Substitutions in a minibinder against human Cadherin-23

The target is a cadherin domain of human Cadherin-23: HFFDTYLLISEDTPVGSSVTQLLAQDMDNDPLVFGVSGEEASRFFAVEPDTGVVWLRQPLDRETKSEFTVEFSVSDHQGVITRKVNIQVGDVNDNAPTF

The starting design is a 94-residue minibinder: SLEEKLRERAYKLFKEQGLDVKKEDDPYLGYSLVLSAPNDGKSIISFWIFFGKKKSPERIVRFLERIAEVYPPEEREKMKKVVEEFKEFVKELQ

This is the structural model for those sequences.
């Protein structure tokens, strides 16, 4: 009941688009608050504290940076859990693995 | 604008309490604040507070209340004071 650790997004994704929604469950149904850690991650991604929706803030350029490791957090009354998410920057049609 | 007034009031309240807050003017997400909390002494968790994107004052109050409930214990009372004063400001706008 914690969000996925891998995300593929297209380098053509428009700034201001939502790119994912962080999903988490609290067994006691306490309110959850989502956050993001790290200066670089904050420059590229913002997260809505109540919904977990992640927004793209800066243009993606696969040649400049083809992946991010972003640490997102989920907080409740008892503490903070963080999880690193690998975000790969892909081609527009890059949706299949290559061997 | 109302969004700018709400953000400015919250910003001043955070600063008065000595909390680590920055203004962010995002062309797509609008007026925002980023509240930074230390975690385990080395990491910093950023909580984004959006005042744009058609957020009602009441929804912003709920954002602040939720953040205050999870903020590090040593600063939680400071956060609760900000929330109380911000709620009073919102009531006075009516």

All structures and binding outcomes here are computer predictions, not measurements.

Round 1 makes Phe63→Trp in the binder's second helix, where the phenylalanine rests against the target's loop residues Pro49 and Asp50. Predicted binding is about the same, so the starting design remains the parent, the best design so far. Tryptophan keeps both contacts and adds a hydrogen bond to Asp50, which suggests that neither this bond nor the larger ring offers much.

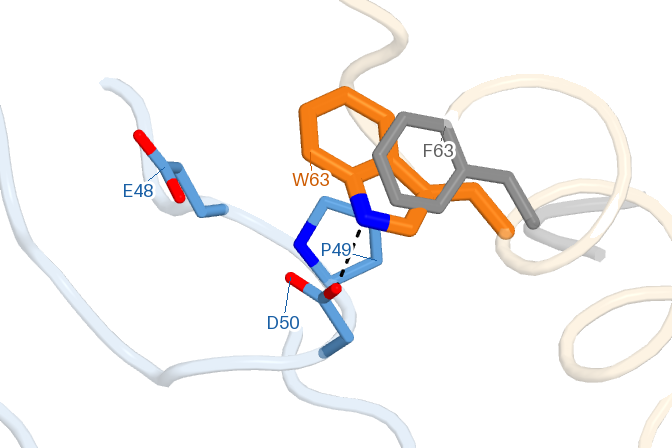
Phe63→Trp, with the old side chain in gray, the new one in orange, and target Glu48, Pro49 and Asp50 in blue. These views use one predicted model apiece and draw its polar contacts as dashes; the discussion ignores those that don't recur across predictions.

Round 2 tries Lys53→Phe in a binder loop, replacing a lysine that lies against target Trp55. The variant is a far poorer predicted binder and is dropped. It has no reliable modelled placement on the target. A rigid ring may fail to fit where the flexible lysine does, even beside an aromatic partner.

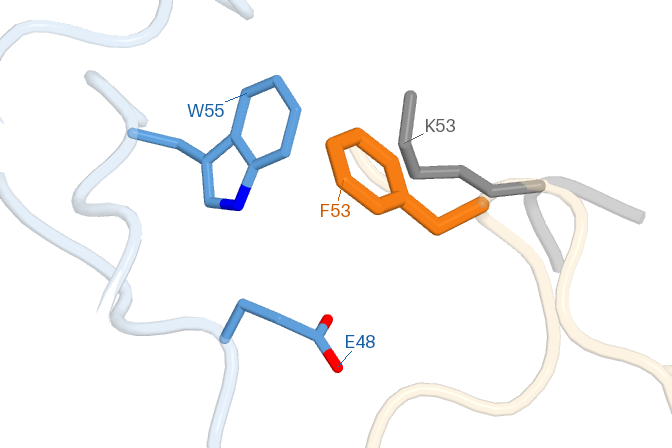
Lys53→Phe beside target Glu48 and Trp55.

In round 3, Arg59→Tyr replaces a second-helix arginine that forms a salt bridge with target Asp50. This is expected to hurt, and the parent stays. The new contacts are uncertain, but a neutral tyrosine cannot supply the positive charge that probably suits this acidic loop.

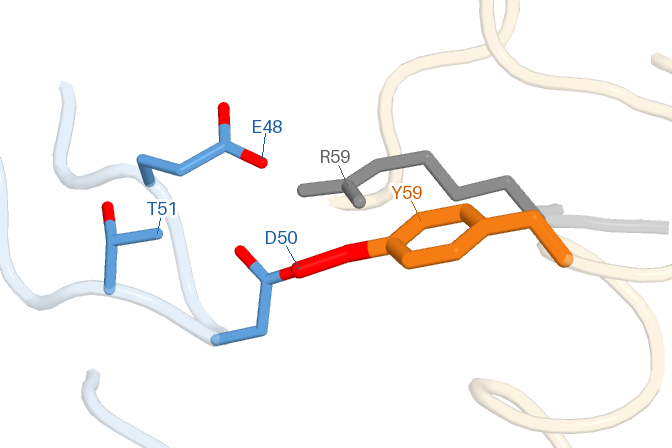
Arg59→Tyr near target Glu48, Asp50 and Thr51.

Round 4 makes Tyr28→Ile at a binder loop position that touches target Val15 and Gly16. The result is a poorer predicted binder and is set aside. How it sits on the target is unclear; the shorter, branched isoleucine may cover this target loop less well than a flat ring.

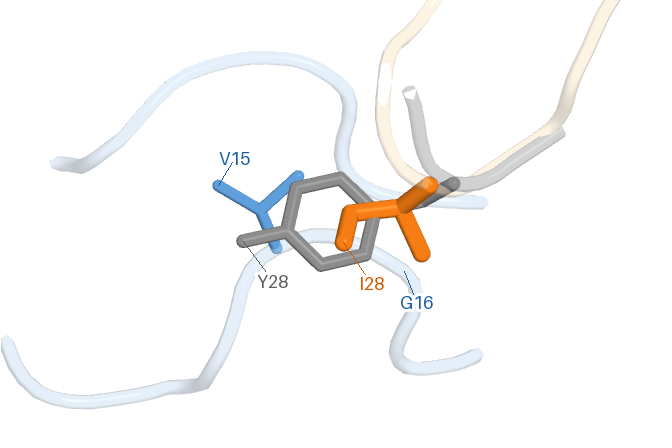
Tyr28→Ile with target Val15 and Gly16.

Round 5 tests Ile44→Thr in the binder's third strand, at a residue making a backbone hydrogen bond to target Ser37. Predicted binding hardly moves, and the parent keeps isoleucine. The bond persists, plausibly because it does not depend on the binder's side chain. Elsewhere, binder Ile67 gains a contact with target Pro49, while binder Tyr28 loses its contact with Gly16.

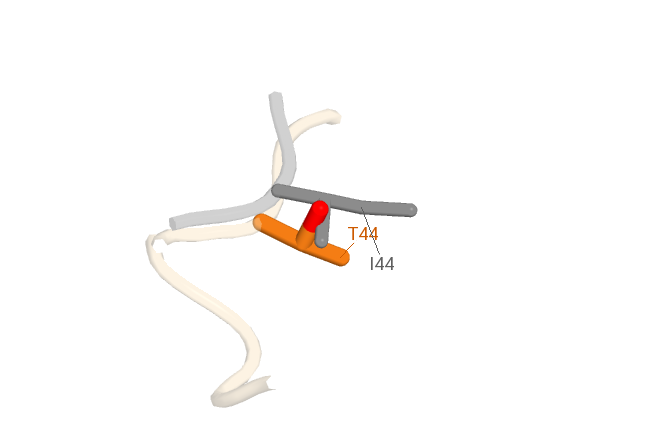
Ile44→Thr, with no target residue close enough to be drawn.

In round 6, Phe50→Ala removes a third-strand ring that lies against target Ala46 and Glu48. The substitution is expected to hurt badly and is not kept. No dependable bound arrangement emerges, and the likely cause is that a methyl group leaves much of this strand surface uncovered.

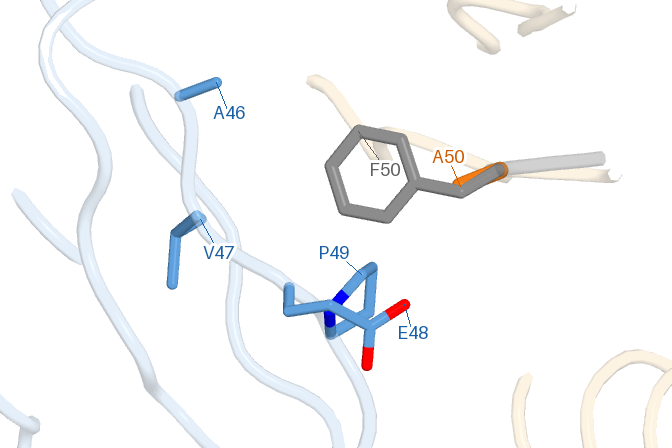
Phe50→Ala opposite target Ala46, Val47, Glu48 and Pro49.

Round 7 replaces the same ring over target Ala46 and Glu48, this time with Phe50→Arg. It too gives a far poorer predicted binder, so phenylalanine stays. The variant's placement is uncertain. Arginine could in principle pair with Glu48, but the two results together suggest that the site needs a broad nonpolar surface.

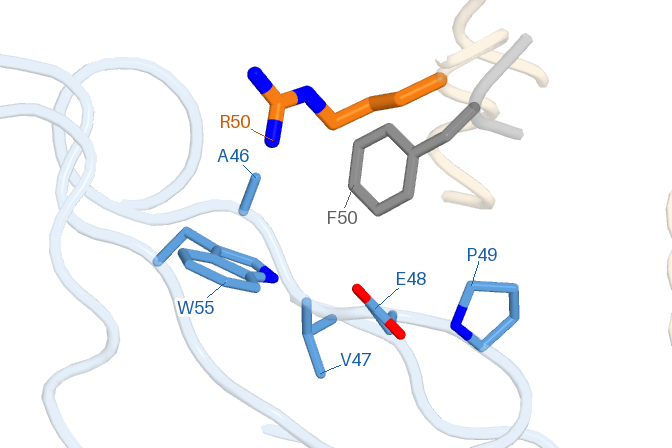
Phe50→Arg laid onto the parent's pose, with target Ala46, Val47, Glu48, Pro49 and Trp55.

Round 8 makes Val70→Tyr in the second helix, where valine nestles against target Val33, Ser75 and Asp76. A poorer predicted binder results, leaving the parent unchanged. The tyrosine's contacts cannot be assigned with confidence, though it may simply be too large for the space.

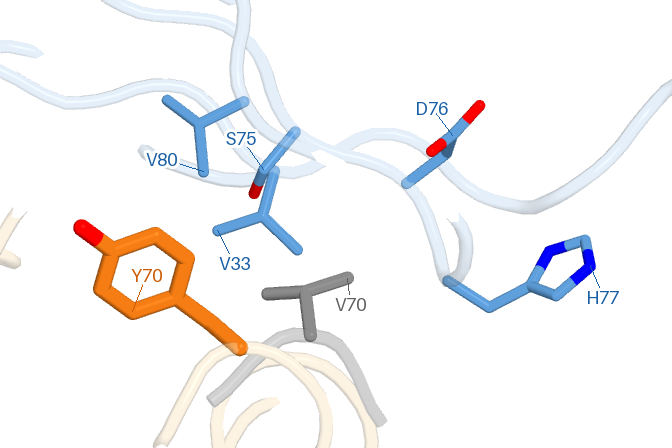
Val70→Tyr among target Val33, Ser75, Asp76, His77 and Val80.

Round 9 tries Arg76→Ser in the binder's third helix, at an arginine that only grazes target His77. The change is expected to hurt and is discarded. The modelled complex is unreliable, and so faint an original contact does not explain the loss.

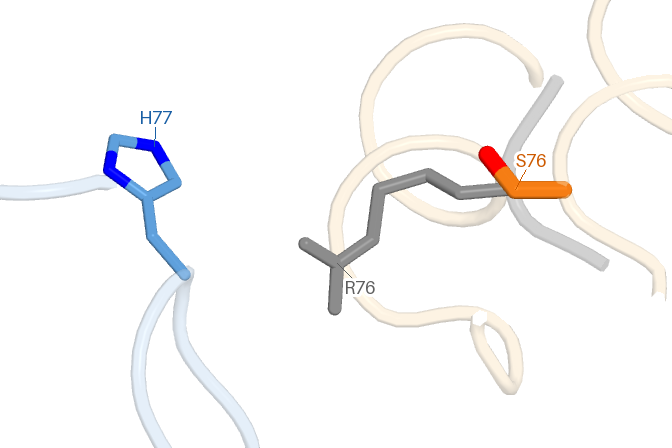
Arg76→Ser near target His77.

In round 10, Lys55→Arg alters a binder loop residue that forms a salt bridge with target Glu48. The variant is a better predicted binder and becomes the parent. Arginine keeps the bridge, and its broad guanidinium group may meet the carboxylate more favorably. Binder Phe50 now touches target Pro49, and binder Arg76 hydrogen bonds to the backbone of target His77. Meanwhile, binder Lys53 leaves target Trp55 and binder Glu69 loses its hydrogen bond to His77, so the gain may not be purely local.

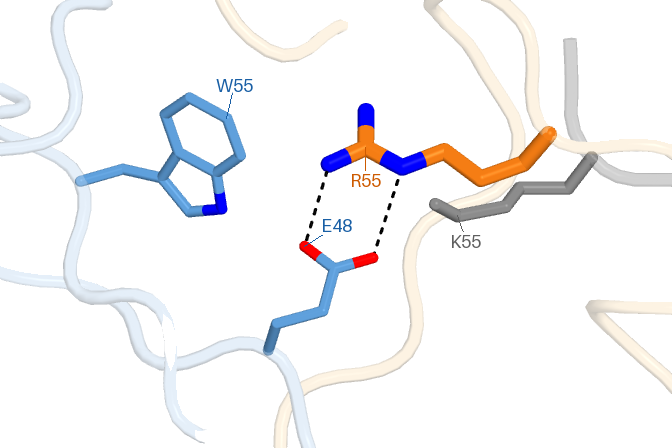
Lys55→Arg beside target Glu48 and Trp55.

Round 11 makes Asp25→Glu in the binder's first strand, where the aspartate has no lasting contact with the target. This is expected to help, and it is carried forward with Arg55 in the new parent. Glutamate makes no lasting contact either. Binder Ser46 loses its packing against target Val36, and binder Arg76 its hydrogen bond to target His77, so the contacts do not account for the improvement.

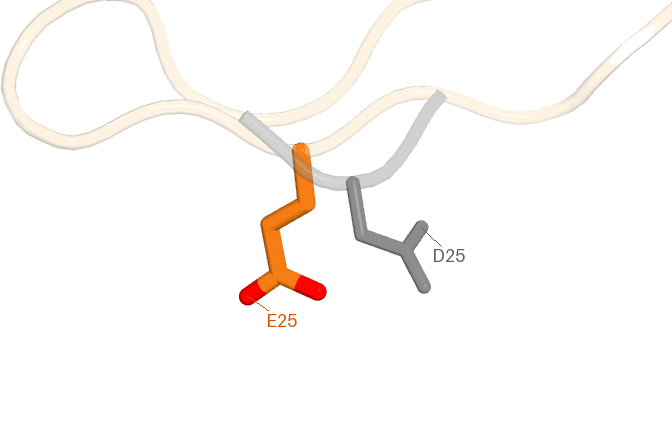
Asp25→Glu, with no target residue near enough to show.

Round 12 tests Ser46→Leu in the third strand, where the binder's backbone hydrogen bonds to that of target Val36. The variant is a much poorer predicted binder, and serine is retained. Leucine keeps the bond and adds packing against Val36, so the contacts give no clear cause. One possibility is that its bulk strains the fit between the paired strands.

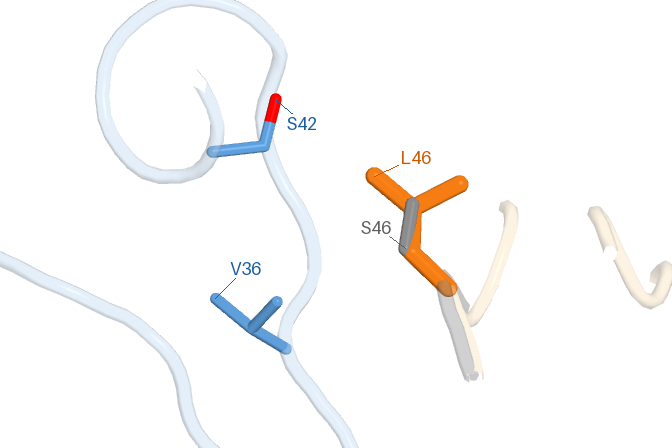
Ser46→Leu with target Val36 and Ser42.

In round 13, Glu24→Phe replaces a first-strand glutamate that forms a salt bridge with target Arg57. It is expected to hurt severely, and the parent stands. The binder can no longer be placed with confidence. The lost charge pair is the likely reason, and any stacking of ring on arginine seems unable to make up for it.

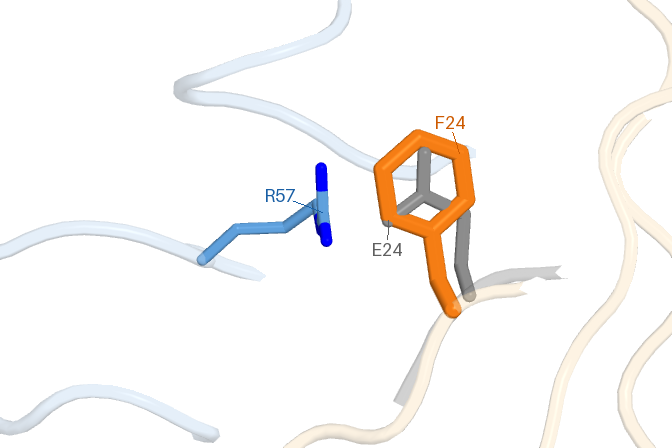
Glu24→Phe beside target Arg57.

Round 14 makes Phe63→Val at the second-helix ring that touches target Pro49 and Asp50. A better predicted binder results and takes over as the parent. Valine keeps both contacts, while binder Phe50 loses one with target Val47. Since tryptophan brings no gain in the starting design, a compact nonpolar group may be enough here and may let the helix settle more easily against the loop.

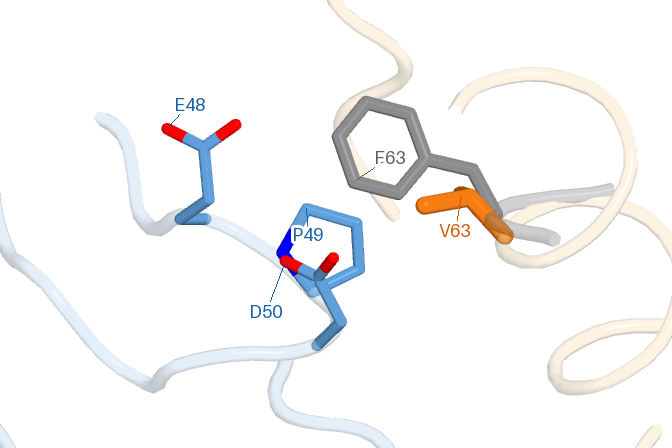
Phe63→Val facing target Glu48, Pro49 and Asp50.

Round 15 follows with Val63→Arg, replacing the valine that now sits against target Pro49 and Asp50. This substitution is expected to hurt greatly, so valine stays. There is no trustworthy bound structure to inspect. Despite the nearby acidic residues, a long charged side chain probably fits poorly against the proline, which accepts valine and both aromatic residues.

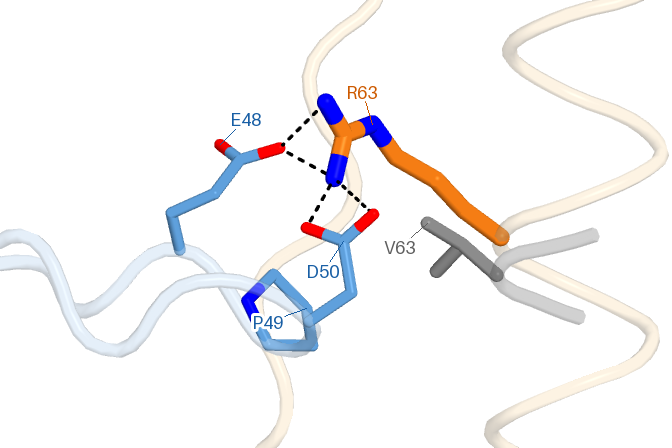
Val63→Arg facing target Glu48, Pro49 and Asp50.

Round 16 tries Leu29→Asp in a binder loop, where leucine lies against target Gly16 and Trp55. The variant is a far poorer predicted binder and is not kept. Aspartate holds no stable contact with the target, likely because a short, charged group cannot replace hydrophobic packing on tryptophan. Binder Pro27 and Tyr28 pick up contacts with target Val15 and Trp55 respectively, while binder Phe50 loses target Ala46.

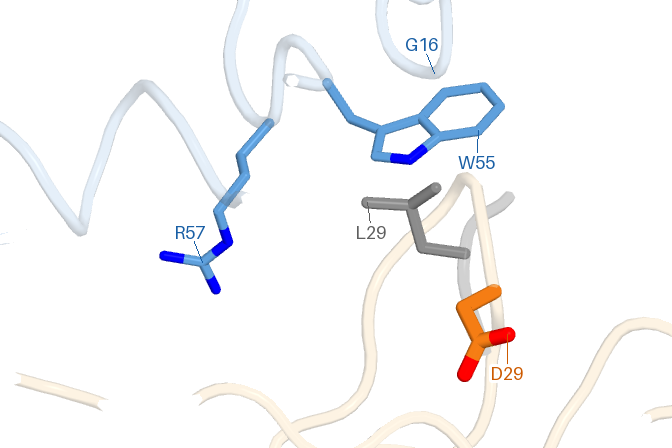
Leu29→Asp near target Gly16, Trp55 and Arg57.

The best design overall carries Asp25→Glu, Lys55→Arg and Phe63→Val. It is a far better predicted binder than the start, and its interface is modelled with confidence.

Its sequence is: SLEEKLRERAYKLFKEQGLDVKKEEDPYLGYSLVLSAPNDGKSIISFWIFFGKKRSPERIVRVLERIAEVYPPEEREKMKKVVEEFKEFVKELQ

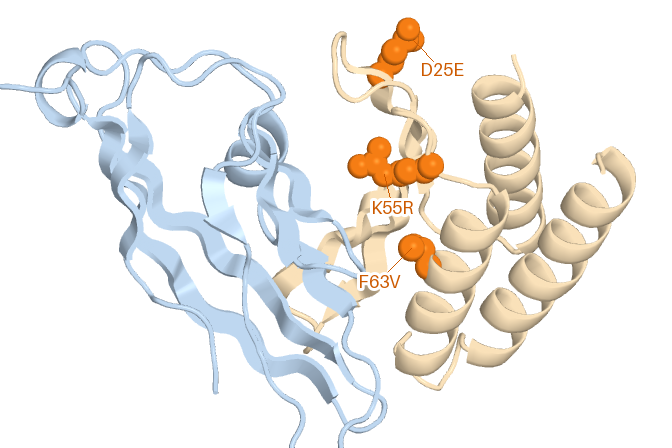
The whole final complex, with the target in pale blue, the binder in pale orange, and side chains that differ from the start as orange spheres.

Against this target, the predictions favor a binder strand that makes backbone hydrogen bonds from positions 44 and 46 to target Ser37 and Val36. Position 44 accepts isoleucine or threonine, while 46 prefers the small serine to leucine. Binder Ile45, Phe47 and Trp48 add packing along this strand, though none is varied here. Binder position 50 favors phenylalanine, which covers target Ala46, Glu48, Pro49 and Trp55. Around the strand, the favored binder side chains are leucine at 29, tyrosine over isoleucine at 28, and compact valines at 63 and 70.

The predictions also favor matched charges: acidic binder residues at 24 and 26 facing target Arg57, and arginines at 55 and 59 facing the target's acidic patch of Glu48 and Asp50. Binder Glu25 and Arg76 are preferred for reasons the contacts leave open. The changes to avoid in the binder are aromatic rings in place of Glu24, Lys53 or Arg59, the charged replacements tried at packing positions 29, 50 and 63, trimming away the ring at 50, and added bulk at 46 or 70.